# Nanobody edits against a 25-like lysozyme family protein from Francisella philomiragia

Target: MAYDRETGKQINDYIANIKQQITEILQTPKTTRLKNRKYGCELYKLIDKPINEQLKREVVRIVYEAIVEQLSQVKVLQVLVEVEFGKLVIHIEFEVNNQIDNTDVAIGNIYG

Starting nanobody, numbered sequentially like the target: EVQLVESGGGLVQAGGSLRLSCVASGIIDDDDQMAWYRQPPGNERDWVATIFEGFTNYADSVKGRFTVSRDNAKNTLYLQMNSLEPEDTATYYCWDGLDRIWGQGTLVTVSS

Co-folded model of the target and the binder:
């Protein structure tokens, strides 16, 4: 029946849209959108700081604040911060509409 | 080396309450992302609640009945479980995001 396949596609499209929104929020410095200066996050403030455990805690805080502020339908289960080849990779596990999923967001070279 | 020890589990009648504790061997503070998970008999580990600074998130199945909190002076994470149901029967695990470690678990059995 087309409904079952269509319903599954609509759910998958919704989750994919949520992942894209998370990515765009975390990769957009706040105040760069003229129509919505609150959109985005403050990760850019960390771009020249040494990568250590304190920086990772600050990244976690910024991610939680950004999601709570801009994606209230999303419940964060955990945020893990890794460094890969000079990039921050932020792993976010979340729940939306009783479904748990995850996404990784790469933030460019924060520290050289 | 940080270790997590859960306690407070036991046998309780449906409708009852329990308070679980998770004592960390190291210092915890608001910057530490912590969570409760549970593993029902014969099933996979399920997310229950997450706390980070002033942010708390709950699985829909426990929202309104369970409350996560912590006392940083005692290096202890709590899970207050009210209105317990047989479906809450599980081994409850504490998770610490800073060190990415799990406790050994405490068993909660809710009888009808």
């Amino acid at each position: 029946m087309a409904y079952d396949r269509e319903t599954g596609k609509q759910i998958n499209d919704y989750i994919a849209n949520i992942k894209q929104q998370i990515t765009e929020i975390l990769q957009t410095p706040k105040t760069t959108r003229l129509k919505n200066r609150k959109y985005g996050c403050e990760l850019y403030k960390l771009i020249d700081k040494p990568i250590n455990e304190q920086l990772k805690r600050e990244v976690v805080r910024i991610v939680y604040e950004a999601i709570v502020e801009q994606l209230s339908q999303v419940k964060v289960l955990q945020v893990l911060v890794e460094v890969e080849f000079g990039k921050l990779v932020i792993h976010i596990e979340f729940e939306v509409n009783n479904q748990i999923d995850n996404t990784d967001v790469a933030i460019g070279n924060i520290y050289g | 080396e940080v270790q997590l020890v859960e306690s407070g589990g036991g046998l309780v009648q449906a409708g009852g309450s329990l308070r679980l504790s998770c004592v960390a061997s190291g210092i915890i503070d608001d910057d530490d992302q912590m969570a409760w998970y549970r593993q029902p008999p014969g099933n996979e580990r399920d997310w229950v609640a997450t706390i980070f600074e002033g942010f708390t998130n709950y699985a829909d199945s426990v929202k309104g009945r369970f409350t996560v909190s912590r006392d940083n002076a005692k290096n202890t994470l709590y899970l207050q479980m009210n209105s317990l149901e047989p479906e809450d029967t599980a081994t409850y695990y504490c998770w610490d995001g800073l060190d990415r470690i799990w406790g050994q678990g405490t068993l909660v059995t809710v009888s009808s």

All structures and effects on binding were computed, not measured.

## Step 1: Y58P/R100L

With Y58P/R100L, the binder was predicted to bind more loosely. In CDR2, Pro58 kept Tyr58's backbone hydrogen bond to target Lys75. In CDR3, Arg100 had lain against target Leu80, hydrogen-bonded to the Val81 backbone and formed a salt bridge with Glu82. Leucine, shorter and uncharged, only grazed Leu80, a plausible source of the loss. Binder Asp31 also lost its salt bridge to target Arg61.

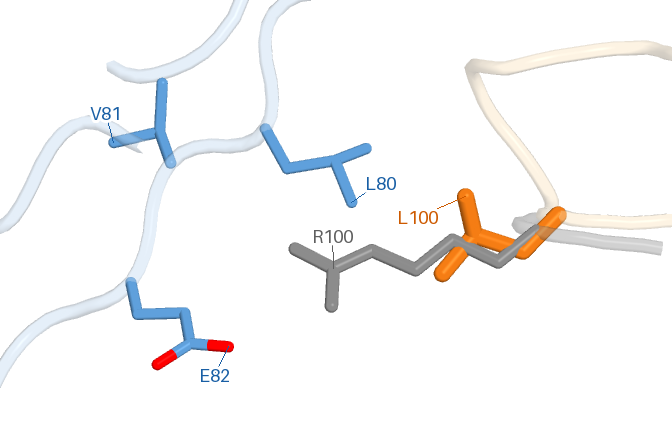
R100L beside target Leu80, Val81 and Glu82, with the old side chain gray, the new one orange and target residues blue. Each close-up shows one of several predicted models, with close polar atoms joined by dashes; a bond that most other predictions lack is treated as absent in the text.

## Step 2: T50F/W95S

After T50F/W95S, predicted affinity was far lower, with no reliable placement of the binder. Thr50 in CDR2 had touched target Leu77 and hydrogen-bonded to its backbone, while Trp95 in CDR3 had covered target Gln78 and Leu80. Either crowding by phenylalanine or loss of the broad tryptophan ring could have been responsible.

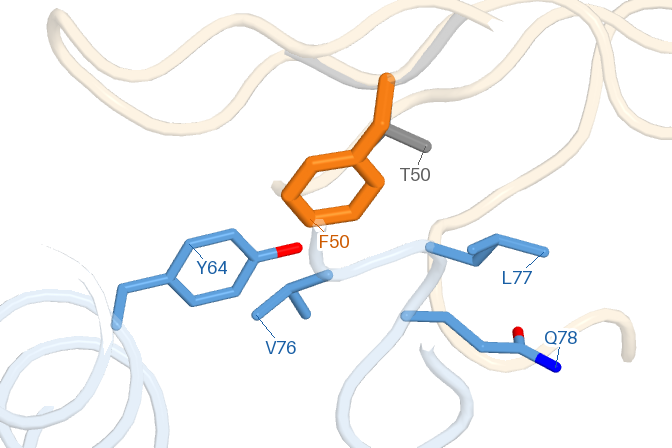
T50F overlaid on the earlier pose, near target Tyr64, Val76, Leu77 and Gln78.

## Step 3: F52A/R100M

The computed effect of F52A/R100M was strongly unfavorable, and the pose became uncertain. Phe52 in CDR2 had rested against Val60, Arg61 and Tyr64 on a target helix, a surface alanine is too small to cover. Met100 also lacked the charge to pair with target Glu82.

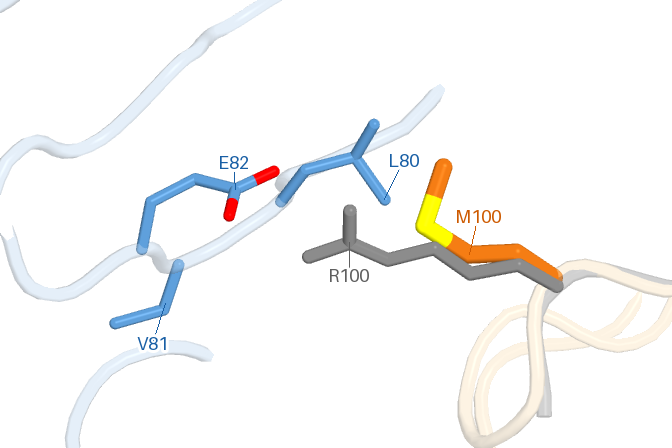
R100M overlaid on the earlier pose, near target Leu80, Val81 and Glu82.

## Step 4: F52L/R100F

F52L/R100F was expected to impair engagement severely, again leaving no trustworthy pose. Leucine kept position 52 hydrophobic but lacked the flat ring, and Phe100 offered bulk without arginine's polar bonds. The two effects could not be separated, and the starting design remained the running best.

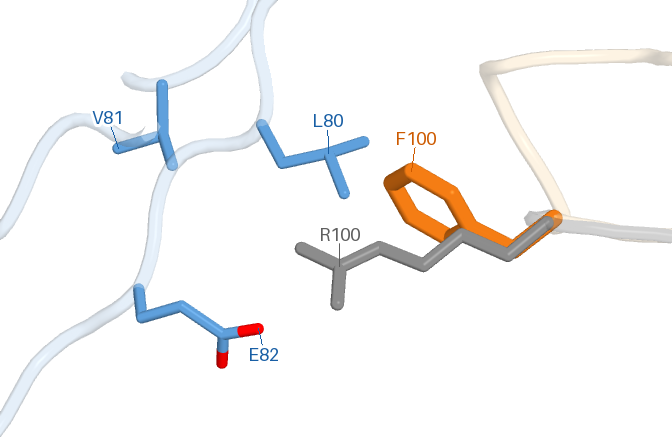
R100F overlaid on the earlier pose, near target Leu80, Val81 and Glu82.

## Step 5: N57E/Y58E

The N57E/Y58E variant's modelled grip was far looser, its docking unresolved. Asn57 in CDR2 had touched target Lys75 and hydrogen-bonded to the Val76 backbone, beside Tyr58's bond to Lys75. Glutamate might seem suited to a nearby lysine, but it is longer than asparagine and cannot donate a hydrogen bond.

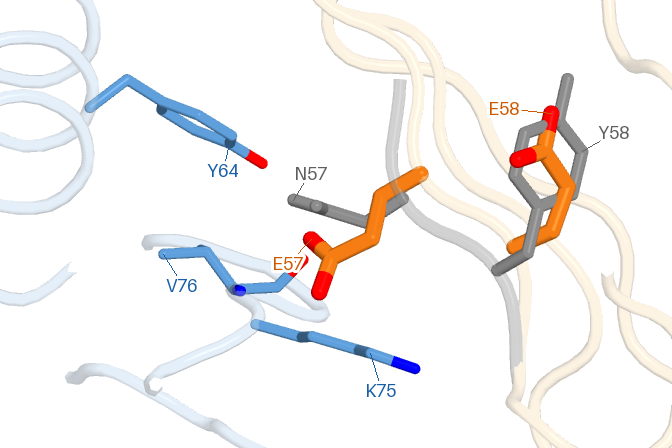
N57E/Y58E overlaid on the earlier pose, near target Tyr64, Lys75 and Val76.

## Step 6: F55Y/G97P

The F55Y/G97P variant looked like a better binder in the prediction and became the running best. Tyr55 in CDR2 kept phenylalanine's contacts with target Tyr64, Glu65 and Val68. Pro97 reached target Gln78, where glycine had made no lasting contact, and may have stiffened CDR3. Binder Asp32 gained a salt bridge to target Arg57, and binder Trp95 switched to hydrogen bonding with Gln78, although Arg100 slipped off target Leu80.

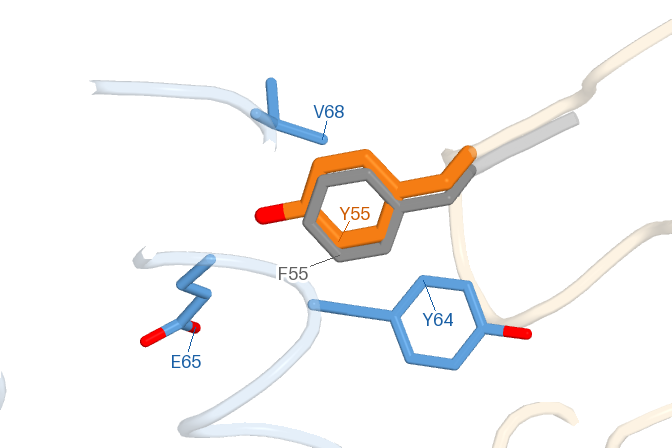
F55Y beside target Tyr64, Glu65 and Val68.

## Step 7: T56I/D99R

With T56I/D99R, the binder was predicted to bind more tightly, and both edits were carried forward. Position 56 in CDR2 made no stable contact before or after. In CDR3, Asp99 had made none either, but Arg99 formed a salt bridge with target Glu53, despite lying near the like-charged target Arg57. Binder Leu98 also settled against target Glu53, Lys56 and Arg57. This firmer hold on the helix probably contributed.

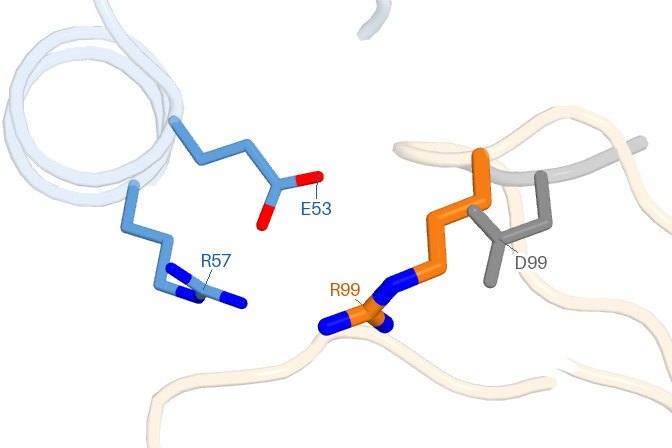
D99R beside target Glu53 and Arg57.

## Step 8: D32E/T50M

After D32E/T50M, computed affinity was lower. Glu32 in CDR1 kept the salt bridge to target Arg57. Met50 touched target Tyr64 and Leu77 but gave up threonine's hydrogen bond to the Leu77 backbone. As with Phe50, a larger nonpolar side chain may have fitted poorly against this strand.

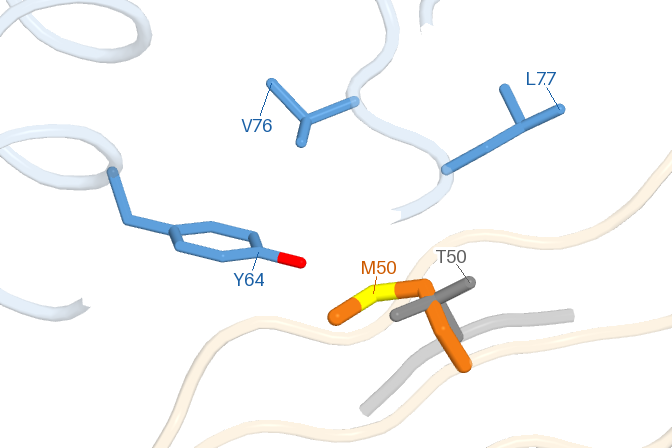
T50M beside target Tyr64, Val76 and Leu77.

## Step 9: Q33W/P97Q

The predicted effect of Q33W/P97Q was roughly null, and the pair was not kept. Gln33 in CDR1 had hydrogen-bonded to target Tyr64 and the Val79 backbone. Trp33 spread across target Val60, Tyr64 and Val76 through Val79, bonding to the Leu77 backbone, while Gln97 took over the Val79 bond. Binder Thr50 lost its hold on Leu77, so the new contacts seemed largely to replace old ones.

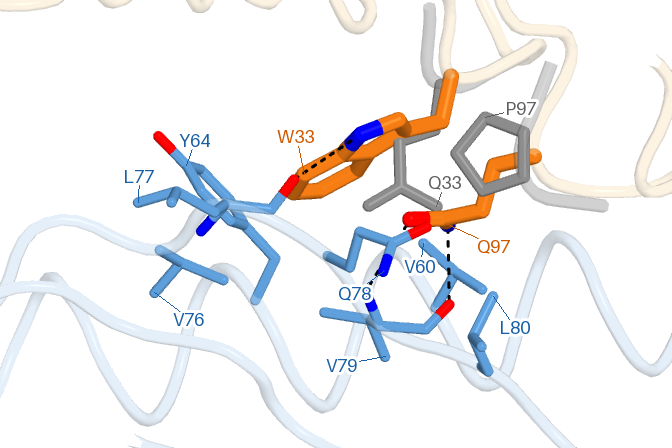
Q33W/P97Q beside target Val60, Tyr64 and Val76 through Leu80.

## Step 10: Y58V/A59E

Y58V/A59E was expected to impair engagement. Val58 lost the backbone hydrogen bond to target Lys75, and Glu59 lost alanine's faint contact with that lysine without forming a salt bridge. Because the bond used the binder's main chain, its loss suggested a local shift in CDR2.

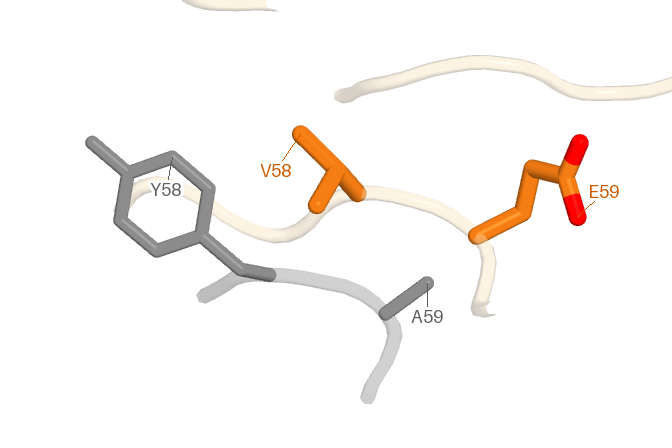
Y58V/A59E, with no target residue close enough to draw.

## Step 11: D32L/N57Y

The D32L/N57Y variant's predicted grip was much looser, with no dependable pose. Leu32 could not reproduce aspartate's salt bridge to target Arg57. Tyr57 put a large ring where asparagine had fitted against target Lys75 and Val76. Lost charge, crowding or both could have explained the result.

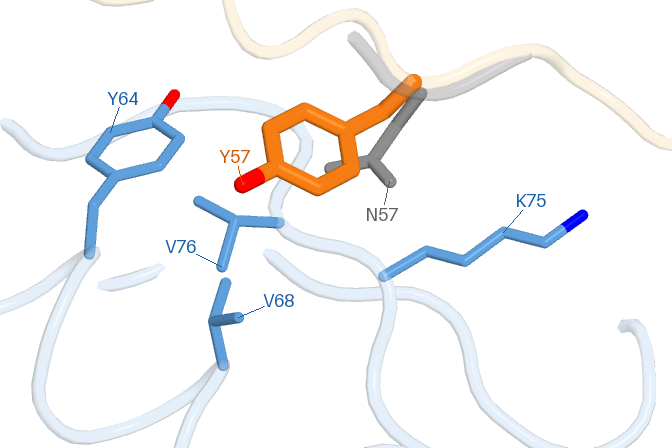
N57Y overlaid on the earlier pose, near target Tyr64, Val68, Lys75 and Val76.

## Step 12: Y55F/Y58H

The Y55F/Y58H variant looked neither better nor worse in the model and was set aside. Phe55 covered target Tyr64, Glu65 and Val68 as tyrosine had, and His58 kept the backbone bond to target Lys75. The hydroxyl at 55 thus seemed dispensable here, hinting that Pro97 had mattered more in step 6.

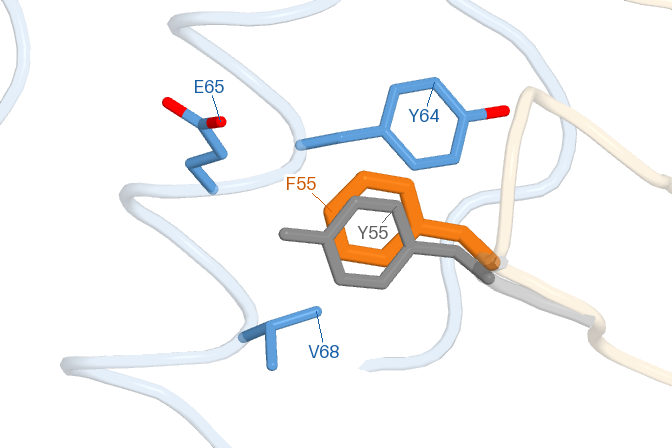
Y55F beside target Tyr64, Glu65 and Val68.

## Step 13: D31G/D32E

With D31G/D32E, the binder was predicted to bind much like the running best, which stayed unchanged. Both CDR1 aspartates had been paired with target Arg57. Gly31 hardly reached it, but Glu32 held the salt bridge, so a single acid appeared sufficient. Tolerance of Glu32 also made Met50 the likelier liability in step 8.

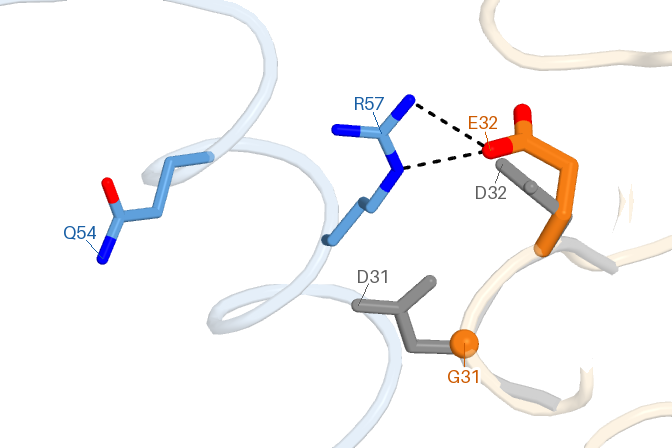
D31G/D32E beside target Gln54 and Arg57.

## Step 14: D29I/N57A

After D29I/N57A, predicted affinity was higher, and this variant became the running best. Position 29 in CDR1 had no persistent target contact in either form. Ala57 gave up asparagine's hydrogen bond and only brushed target Lys75 and Val76. Binder Tyr55, however, now touched Val76 and hydrogen-bonded to its backbone. The smaller neighbor may have made room for it, consistent with the poor showing of variants carrying Glu57 or Tyr57.

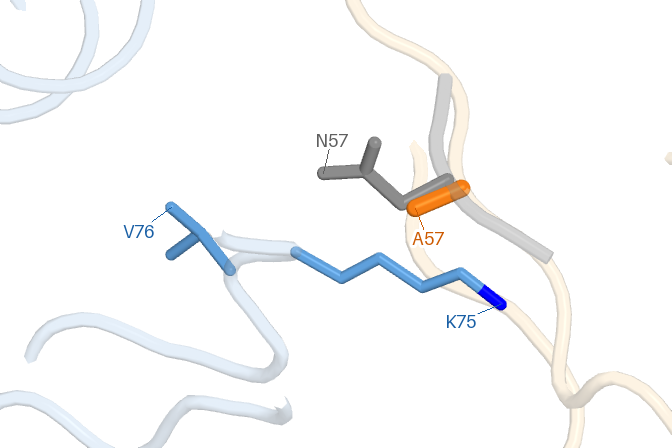
N57A beside target Lys75 and Val76.

## Step 15: Y58E/L98F

The computed effect of Y58E/L98F was about neutral, so neither edit was retained. Glu58 preserved the backbone bond to target Lys75, pointing to Glu57 as the likelier problem in step 5. Phe98 lay against target Glu53, Lys56 and Arg57 just as leucine had, while binder Arg99 lost its salt bridge without evident net cost.

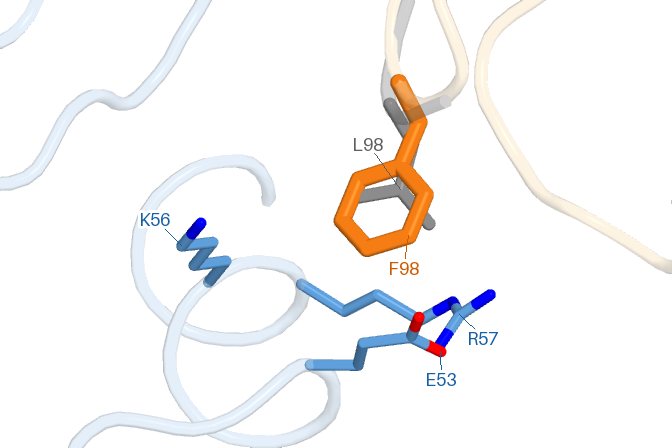
L98F beside target Glu53, Lys56 and Arg57.

## Step 16: Y55N/P97V

Y55N/P97V was expected to weaken engagement. Asn55 only skimmed target Tyr64 and Val68 and lost tyrosine's contact and hydrogen bond with Val76. Val97 still touched target Gln78 and added Leu80. Removing the ring from a largely hydrophobic patch seemed the likelier cause, though losing proline's rigidity could have contributed.

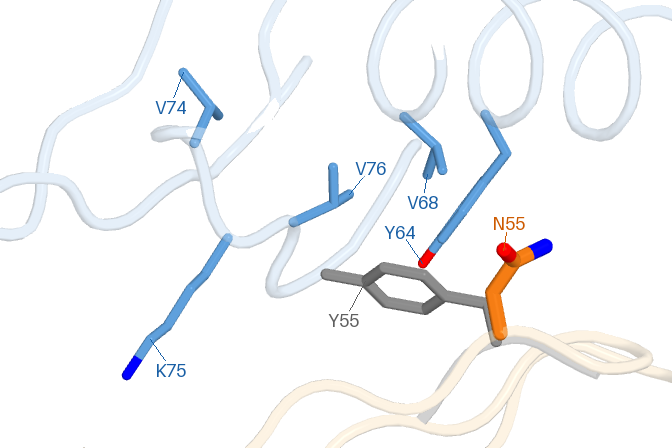
Y55N beside target Tyr64, Val68 and Val74 through Val76.

## Step 17: Q33A/R99K

The Q33A/R99K variant's modelled grip was far looser, and the binder moved to a different pose. Ala33 lost glutamine's hydrogen bonds to target Tyr64 and Val79, ending up in faint contact with target Thr28 and Pro29. Lys99 kept its charge but no longer paired with target Glu53. Since that bridge had been expendable in step 15, truncating position 33 was the stronger suspect.

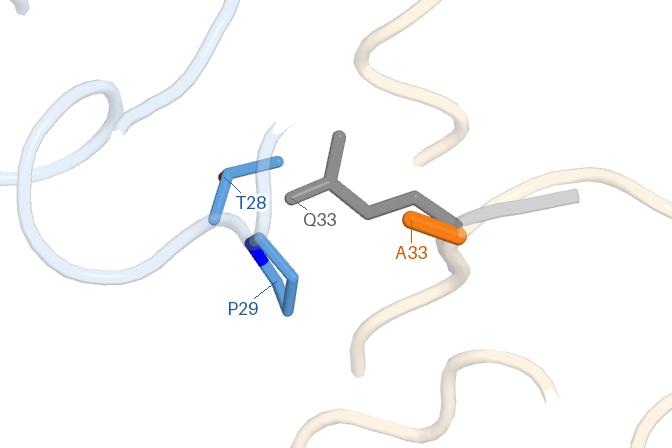
Q33A near target Thr28 and Pro29, with the old binder overlaid on the new pose.

## What the predictions favor

The best design overall came from step 14 and carried D29I/F55Y/T56I/N57A/G97P/D99R. It was predicted to bind far better than the start, with a confidently modelled interface.

Final sequence: EVQLVESGGGLVQAGGSLRLSCVASGIIIDDDQMAWYRQPPGNERDWVATIFEGYIAYADSVKGRFTVSRDNAKNTLYLQMNSLEPEDTATYYCWDPLRRIWGQGTLVTVSS

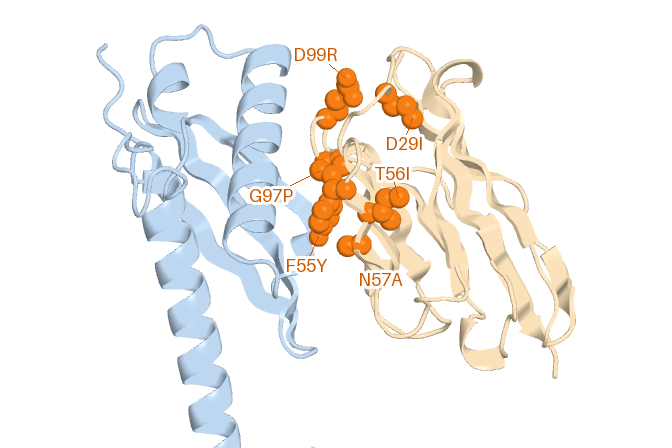
The final complex, with the target pale blue, the binder pale orange and side chains changed from the start as orange spheres.

Because edits came in pairs, individual preferences remained inferences. Along the target's helical face, the predictions favored aromatic rings at binder positions 52 and 55, covering Val60, Arg61, Tyr64 and Val68. They also favored an acid at 32 for target Arg57, leucine or phenylalanine at 98, and arginine at 99 near target Glu53.

Along the target strand from Lys75 to Glu82, they favored backbone hydrogen bonding: Tyr55 to Val76, Thr50 to Leu77, and Gln33 to Val79, with Trp33/Gln97 a comparable alternative. A small residue suited binder position 57, while 58 accepted tyrosine, histidine or glutamate with its main-chain bond intact. Binder Trp95 and Pro97 met target Gln78, and Arg100 paired with target Glu82. Framework Trp47 and Asp60, never edited, flanked target Lys75.

The changes to avoid were those seen in variants predicted to be weaker: bulk at binder positions 50 or 57, smaller side chains at 33, 52, 55 or 95, loss of charge at 32 or 100, and disturbance of the backbone around 58. Extra contacts alone did not ensure better predicted binding.